# Lab notebook: a minibinder for the ribosomal silencing factor RsfS

The target is the ribosomal silencing factor RsfS from Gammaproteobacteria, and the binder is a 64-residue minibinder.

Target sequence: MQGTQLVEFITEQLEDMKAKDIVVLDVAKLSPMADKIIVCTGTSSRHCRAVANSLLVEAKKAQMPPLGIEGLKEGGWVLLDMNEIIVHVMDQEHRDLFRLEQLWGGDSKHLNN

Starting binder sequence: SIEEILQLIGDAMVFLQLGVLQLKRVLNAVKGVSPEAAELAEKAIEETRESYEEVKEIYEKVKQ

Predicted starting complex, target first:
Amino acid sequence: MQGTQLVEFITEQLEDMKAKDIVVLDVAKLSPMADKIIVCTGTSSRHCRAVANSLLVEAKKAQMPPLGIEGLKEGGWVLLDMNEIIVHVMDQEHRDLFRLEQLWGGDSKHLNN
Amino acid sequence: SIEEILQLIGDAMVFLQLGVLQLKRVLNAVKGVSPEAAELAEKAIEETRESYEEVKEIYEKVKQ
Repeated sequence: MQGTQLVEFITEQLEDMKAKDIVVLDVAKLSPMADKIIVCTGTSSRHCRAVANSLLVEAKKAQMPPLGIEGLKEGGWVLLDMNEIIVHVMDQEHRDLFRLEQLWGGDSKHLNN
Repeated sequence: SIEEILQLIGDAMVFLQLGVLQLKRVLNAVKGVSPEAAELAEKAIEETRESYEEVKEIYEKVKQ
């Protein structure tokens, strides 16, 4: 599963787990590591862990286990390496701190044309 | 400004954690090839995590 299908798969899982403020950023021209970043917000560290764990389980079922995961135990900011997509599951504090839309996109409307 | 400094430190935290993910890709690639390279990759991952915690401490000190 690649490209748009992978984005839809991931965002559907995040939505099913009630993650908020889901944003997809195109970083293919900026990062050699991934084509896209997906960012979302959980309401607590426990919610973030639950969202990340659900995505992990469903990705394994789809025979696409993440290449790596960081931050799962603490939970307030979990990164999942989905190969061409890096997923960030963050509580509001980390979402506000890192401002990934600005870091990668500046004004993100340019990336979604 | 303090806000600009905190943002600079926050950016460093992001890149360090992405570095951990990239090093995990390296580890996965070398495990079946060289036990010595795998051990070095594991060490590099741990050193990067330690650096992340140090940068996080810098952030906390500046934020106070």

Every structure and every binding outcome in these notes is computed, not measured at the bench.

## Binder position 11 and the leucine at 21

The first candidate carries D11W, on the binder's first helix. When introduced into this binder, D11W is predicted to improve binding to the target, and it becomes the incumbent. D11 only brushes target F98 and L103. W11 lies against both and against Q102, and its side chain hydrogen-bonds to the backbone of F98. A likely reason is that a large aromatic suits this mostly nonpolar patch better than a small charged group.

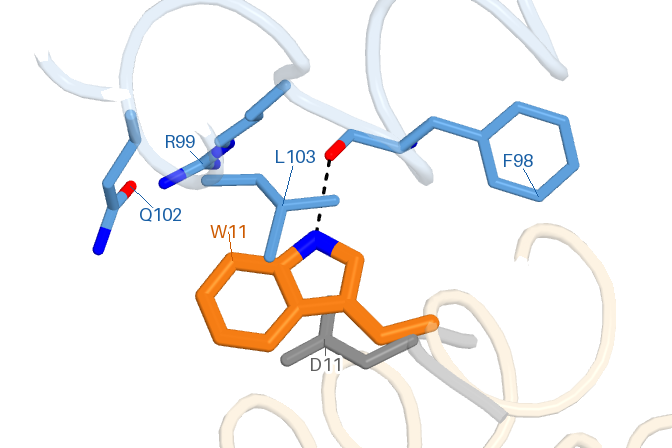
Close-up of D11W with target residues F98, R99, Q102 and L103; the old side chain is gray, the new one orange and the target blue. In every panel, a dashed line is a polar contact in that particular model; the description keeps to bonds found in a majority of the models.

The next candidate carries L21A, further along the same helix. L21A is predicted to weaken binding to the target greatly, so the incumbent stays. L21 is buried against target M33, G68, I69, L79 and D81, while A21 keeps only light touches with M33, L79 and D81. The loss probably reflects missing nonpolar bulk. Binder Q7 also loses a hydrogen bond to the backbone of F98.

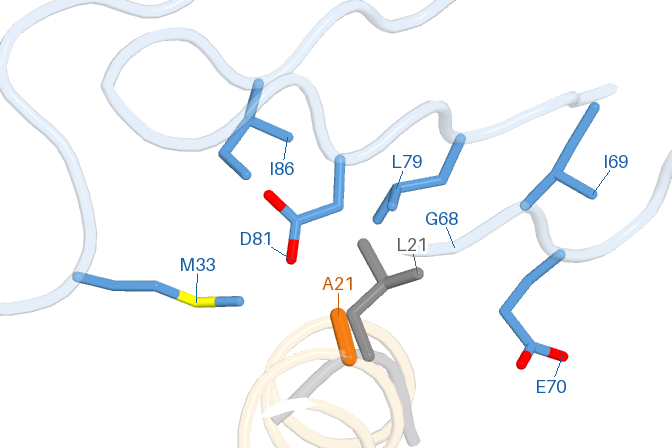
Close-up of L21A with target residues M33, G68, I69, E70, L79, D81 and I86.

The next candidate pairs W11D with S51N, the latter on the second helix. Against the target, the W11D/S51N variant is predicted to perform worse than the incumbent, which is kept. D11 holds on to L103 but gives up F98, Q102 and the hydrogen bond. Position 51 makes no lasting contact with either residue. The lost aromatic surface may explain the drop, though S51N was not tested alone.

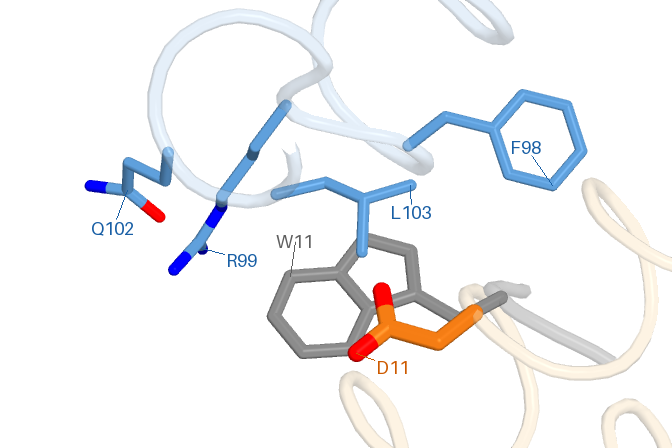
Close-up of W11D with target residues F98, R99, Q102 and L103.

Next comes W11N, a single edit at the same position. The predicted interface for W11N is likely worse than that of the incumbent, which stands. N11, like D11, keeps L103 and loses F98, Q102 and the hydrogen bond to the F98 backbone. Asparagine is uncharged, so negative charge alone is unlikely to be what counts against D11; small size and polarity fit both results.

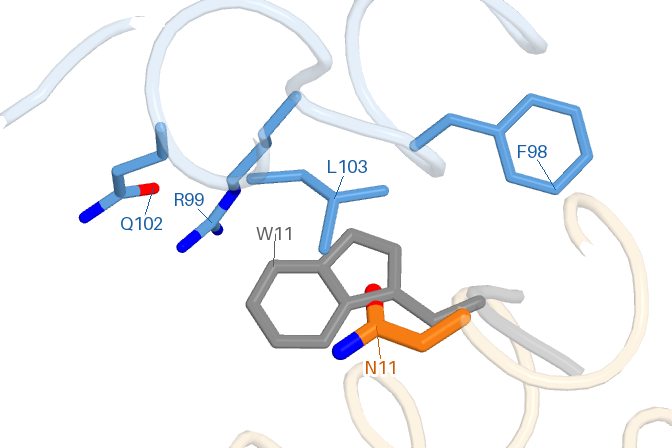
Close-up of W11N with target residues F98, R99, Q102 and L103.

## The first helix beside target E70, M33 and L67

The next candidate carries K24E, on the first helix. When introduced into this binder, K24E is predicted to impair binding to the target severely, and the incumbent stays. K24 forms a salt bridge with target E70, and its side chain hydrogen-bonds to the backbone of I69. E24 loses both and sets a second negative charge close to E70. Repulsion between like charges is the probable cause.

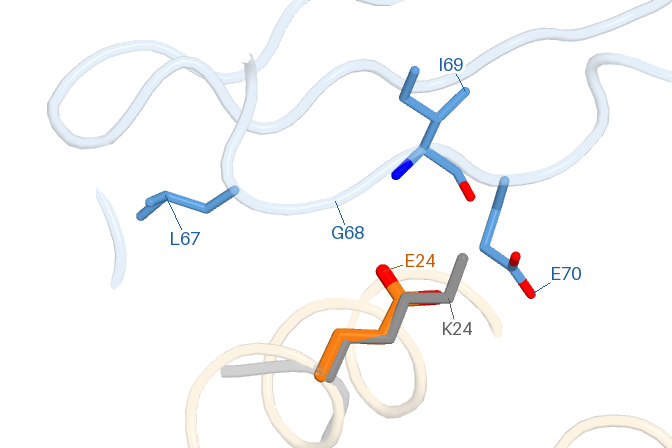
Close-up of K24E with target residues L67, G68, I69 and E70.

At the same position, the next candidate carries K24R. K24R is predicted to leave binding to the target about unchanged, so it is not carried forward. R24 gives up the salt bridge and the hydrogen bond, keeping only light contact with L67, G68 and E70. Those losses alone would suggest a decline. Perhaps keeping a positive charge near E70 matters more than the exact contacts.

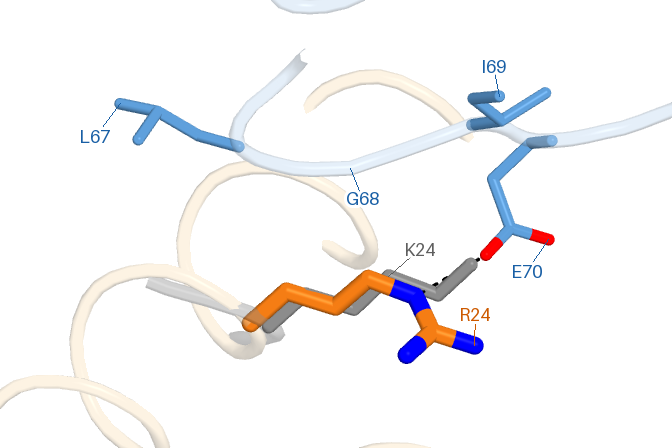
Close-up of K24R with target residues L67, G68, I69 and E70.

Next is Q22Y, also on the first helix. Against the target, the Q22Y variant is predicted to perform on par with the incumbent, which is retained. Q22 only grazes M33, in a target loop, whereas Y22 rests firmly against it. The added contact brings no visible gain, and the contacts do not show what offsets it.

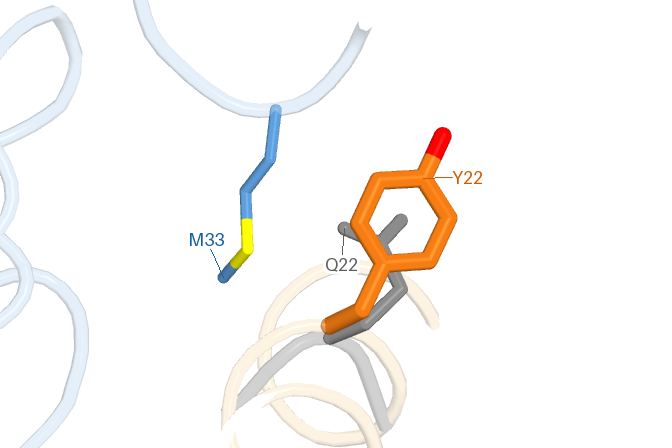
Close-up of Q22Y with target residue M33.

The next candidate joins L6H and Q7N, near the start of the first helix. The predicted interface for L6H/Q7N is likely worse than that of the incumbent, which stays. Position 6 touches L97 lightly before and after. The Q7 side chain hydrogen-bonds to the backbone of L97 and F98; N7 has only loose contact with L97 and R99. Asparagine's shorter side chain may fall short, but the two edits were not separated.

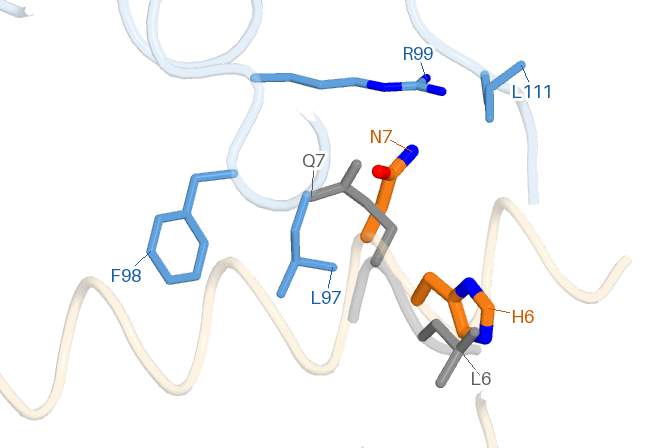
Close-up of L6H and Q7N with target residues L97, F98, R99 and L111.

Next, N28K changes a residue near the far end of the first helix. When introduced into this binder, N28K is predicted to have about no effect on binding to the target, and the incumbent stands. The N28 side chain hydrogen-bonds to the backbone of L67; K28 loses that bond but lies against L67 instead. One contact may simply compensate for the other.

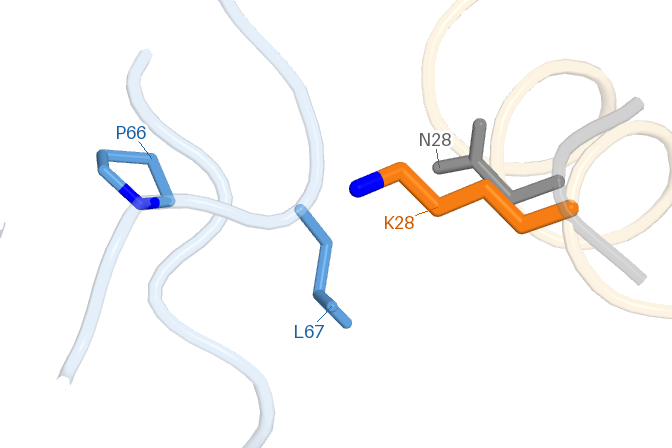
Close-up of N28K with target residues P66 and L67.

The next candidate returns to position 11 with W11Q. W11Q is predicted to weaken binding to the target, and the incumbent is kept. Q11 still meets L103, but contact with F98 and Q102 is gone, along with the hydrogen bond to the F98 backbone. Glutamine is longer than asparagine yet fares no better in kind, which suggests that this site favors aromatic surface over a longer polar chain.

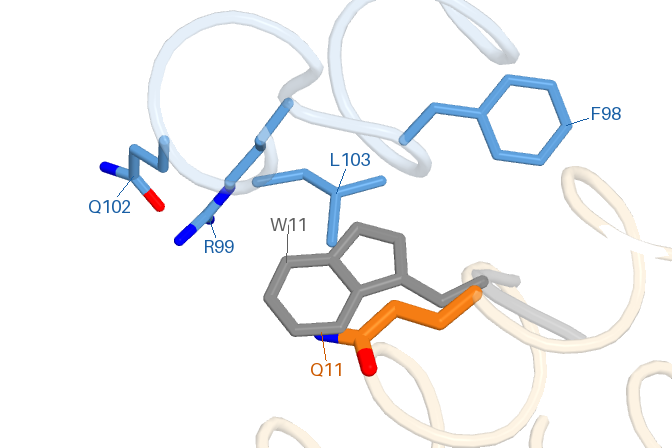
Close-up of W11Q with target residues F98, R99, Q102 and L103.

## Binder position 17 and its neighbors

Next is Q17G, where the first helix faces W77 and L79 on the target's strands. Against the target, the Q17G variant is predicted to perform better than the incumbent and replaces it. Q17 lies against both residues; G17 barely meets them. Nearby, M13 gains L97 and L21 gains I86, while V14 loses W77, L21 loses G68 and Q7 loses a hydrogen bond to F98. Removing the side chain may relieve crowding, although glycine usually makes a helix less stable.

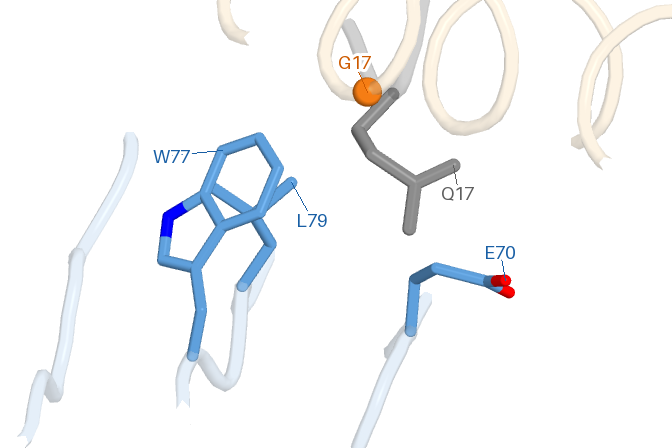
Close-up of Q17G with target residues E70, W77 and L79.

The next candidate carries E4A, at the start of the first helix. The predicted interface for E4A is likely about equal to that of the incumbent, which stays. Neither E4 nor A4 makes lasting contact with the target, so a neutral result is what one would expect from the contacts.

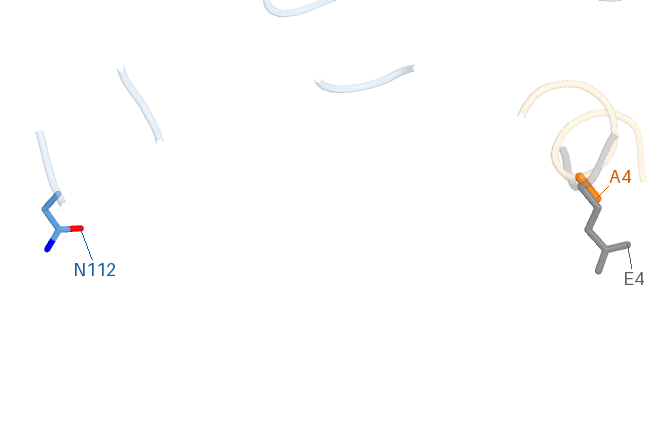
Close-up of E4A with target residue N112.

The next candidate combines G17F with L18M, adjacent on the first helix. When introduced into this binder, G17F/L18M is predicted to impair binding to the target severely, leaving the incumbent in place. F17 gains broad contact with E70, G71, W77 and L79, while M18 loses L18's firm hold on M33. M13 also loses L97, and F15 loses W104. A bulky ring at 17 may force its neighbors to shift, but the edits' shares are unknown.

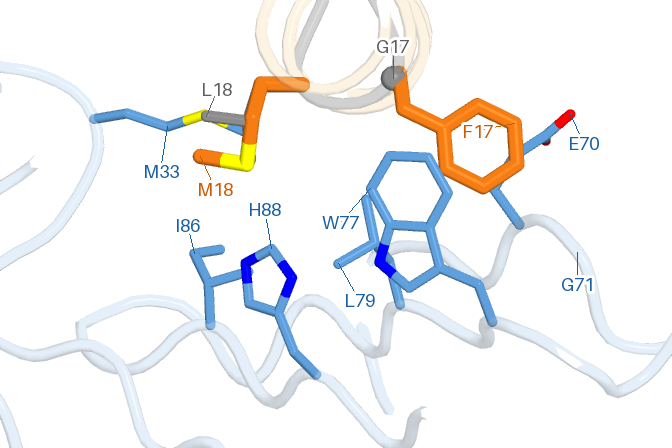
Close-up of G17F and L18M with target residues M33, E70, G71, W77, L79, I86 and H88.

## Binder positions 21, 25 and 22

Next is L21Y, at the buried leucine of the first helix. L21Y is predicted to weaken binding to the target greatly, and the incumbent stays. L21 now rests against M33, L79, D81 and I86. With Y21, the model settles on no dependable binding arrangement, so its contacts cannot be read. Tyrosine is larger and carries a polar hydroxyl, either of which may suit this pocket poorly.

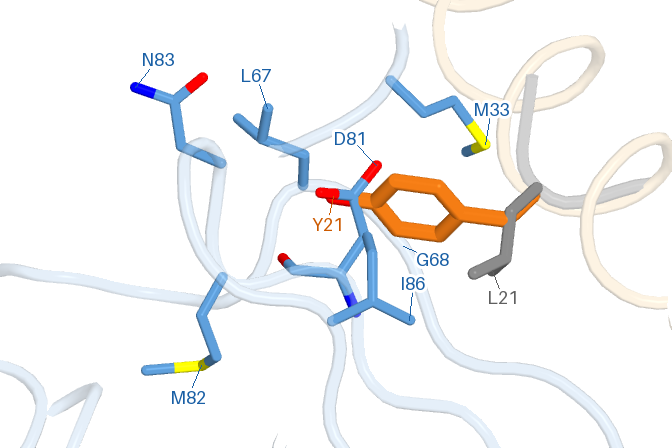
Close-up of L21Y, laid onto the earlier design's pose, with target residues M33, L67, G68, D81, M82, N83 and I86.

One helical turn further on, the next candidate carries R25F. Against the target, the R25F variant is predicted to perform far worse than the incumbent, which is retained. The R25 side chain hydrogen-bonds to the backbone of M33 and N83 and forms a salt bridge with D81. Phenylalanine can do neither, a plausible reason for the collapse. Again, no reliable bound arrangement emerges for the variant.

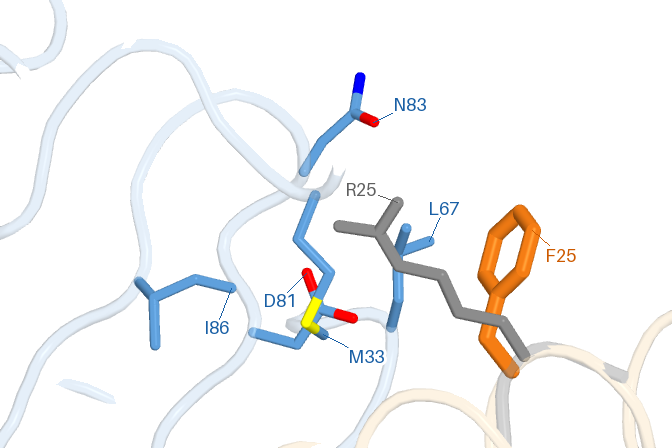
Close-up of R25F, laid onto the earlier design's pose, with target residues M33, L67, D81, N83 and I86.

The next candidate joins Q22L on the first helix with E47K on the second. The predicted interface for Q22L/E47K is likely better than that of the incumbent, and the pair is carried forward. L22 lies firmly against M33, where Q22 only grazed it. Position 47 has no lasting target contact either way. Elsewhere, Y59 gains a hydrogen bond to E93 and K63 a salt bridge with it. Leucine's nonpolar match to M33 may help, but neither edit was tested alone.

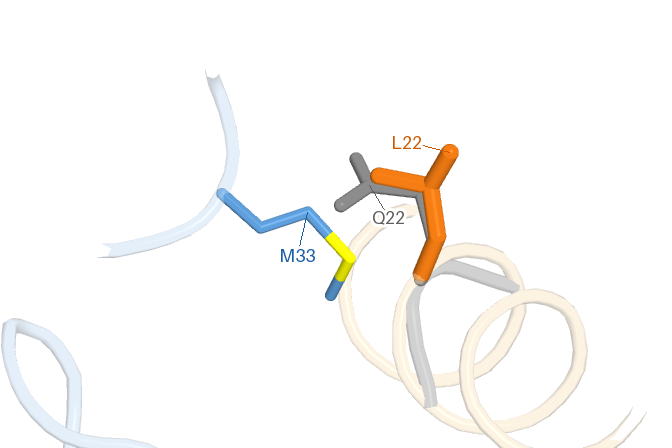
Close-up of Q22L with target residue M33.

## Binder position 17 again, then 24 with 52

Next is G17A, on the incumbent that now holds L22 and K47. When introduced into this binder, G17A is predicted to impair binding to the target, so glycine stays. A17 gains W77, and V14, L21 and R25 each gain a contact, while M13 loses L97. This tally does not explain the decline; even a methyl group may be more bulk than the site favors.

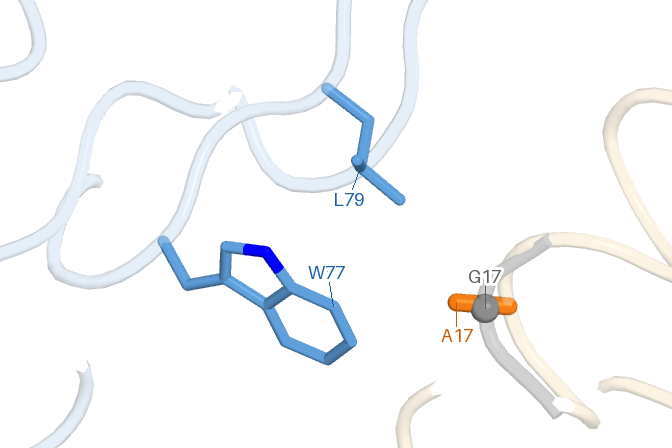
Close-up of G17A with target residues W77 and L79.

The next candidate combines K24E with Y52E, on the first and second helices. K24E/Y52E is predicted to weaken binding to the target, and the incumbent stands. E24 keeps the hydrogen bond to the I69 backbone but loses the salt bridge with E70. Y52 gives up W77, and both new glutamates sit near E70. Charge repulsion is again the likely reason, with the two contributions unseparated.

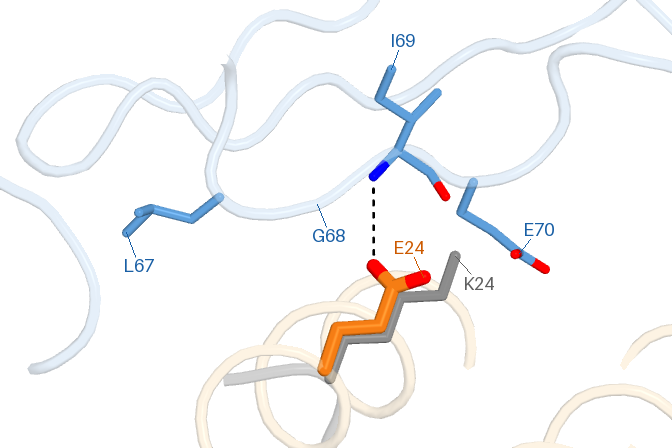
Close-up of K24E with target residues L67, G68, I69 and E70.

The best design overall is therefore the one carrying D11W, Q17G, Q22L and E47K, predicted to bind far better than the start.

Final binder sequence: SIEEILQLIGWAMVFLGLGVLLLKRVLNAVKGVSPEAAELAEKAIEKTRESYEEVKEIYEKVKQ

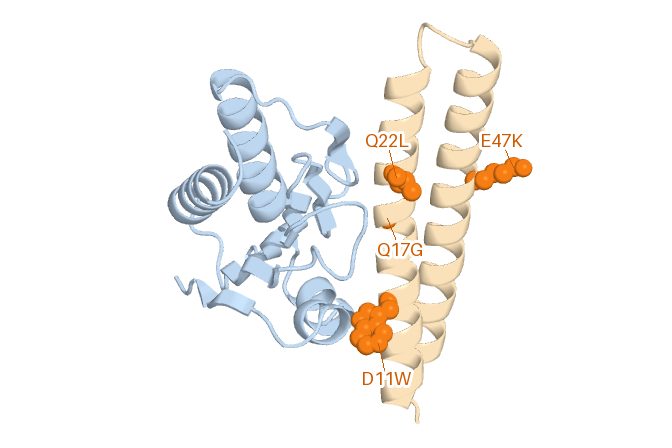
The whole final complex, with the target pale blue, the binder pale orange and the side chains that differ from the start shown as orange spheres.

## What this target wants from a binder

The predictions favor a first helix that carries most of the interface. At position 11, facing F98, Q102 and L103, they favor tryptophan over aspartate, asparagine or glutamine. At 21, against M33, L79, D81 and I86, they favor leucine: alanine looks too small, and tyrosine fares just as badly.

Charge matters beside the target's acidic residues. Position 24 favors lysine or arginine near E70, and glutamate is best avoided. Arginine at 25 appears important for reaching D81 and the backbone of M33 and N83, though phenylalanine is the only replacement tried.

Position 17 favors glycine near W77 and L79. Alanine and glutamine do less well, and phenylalanine fails in company with L18M. More contact there does not mean a better prediction.

Some lessons stay tentative. Leucine at 22 and lysine at 47 help as a pair, while tyrosine at 22 changes little. Glutamine at 7 and tyrosine at 52 look worth keeping, but each was changed only alongside another edit. Positions 4 and 28 tolerate the single substitutions tried.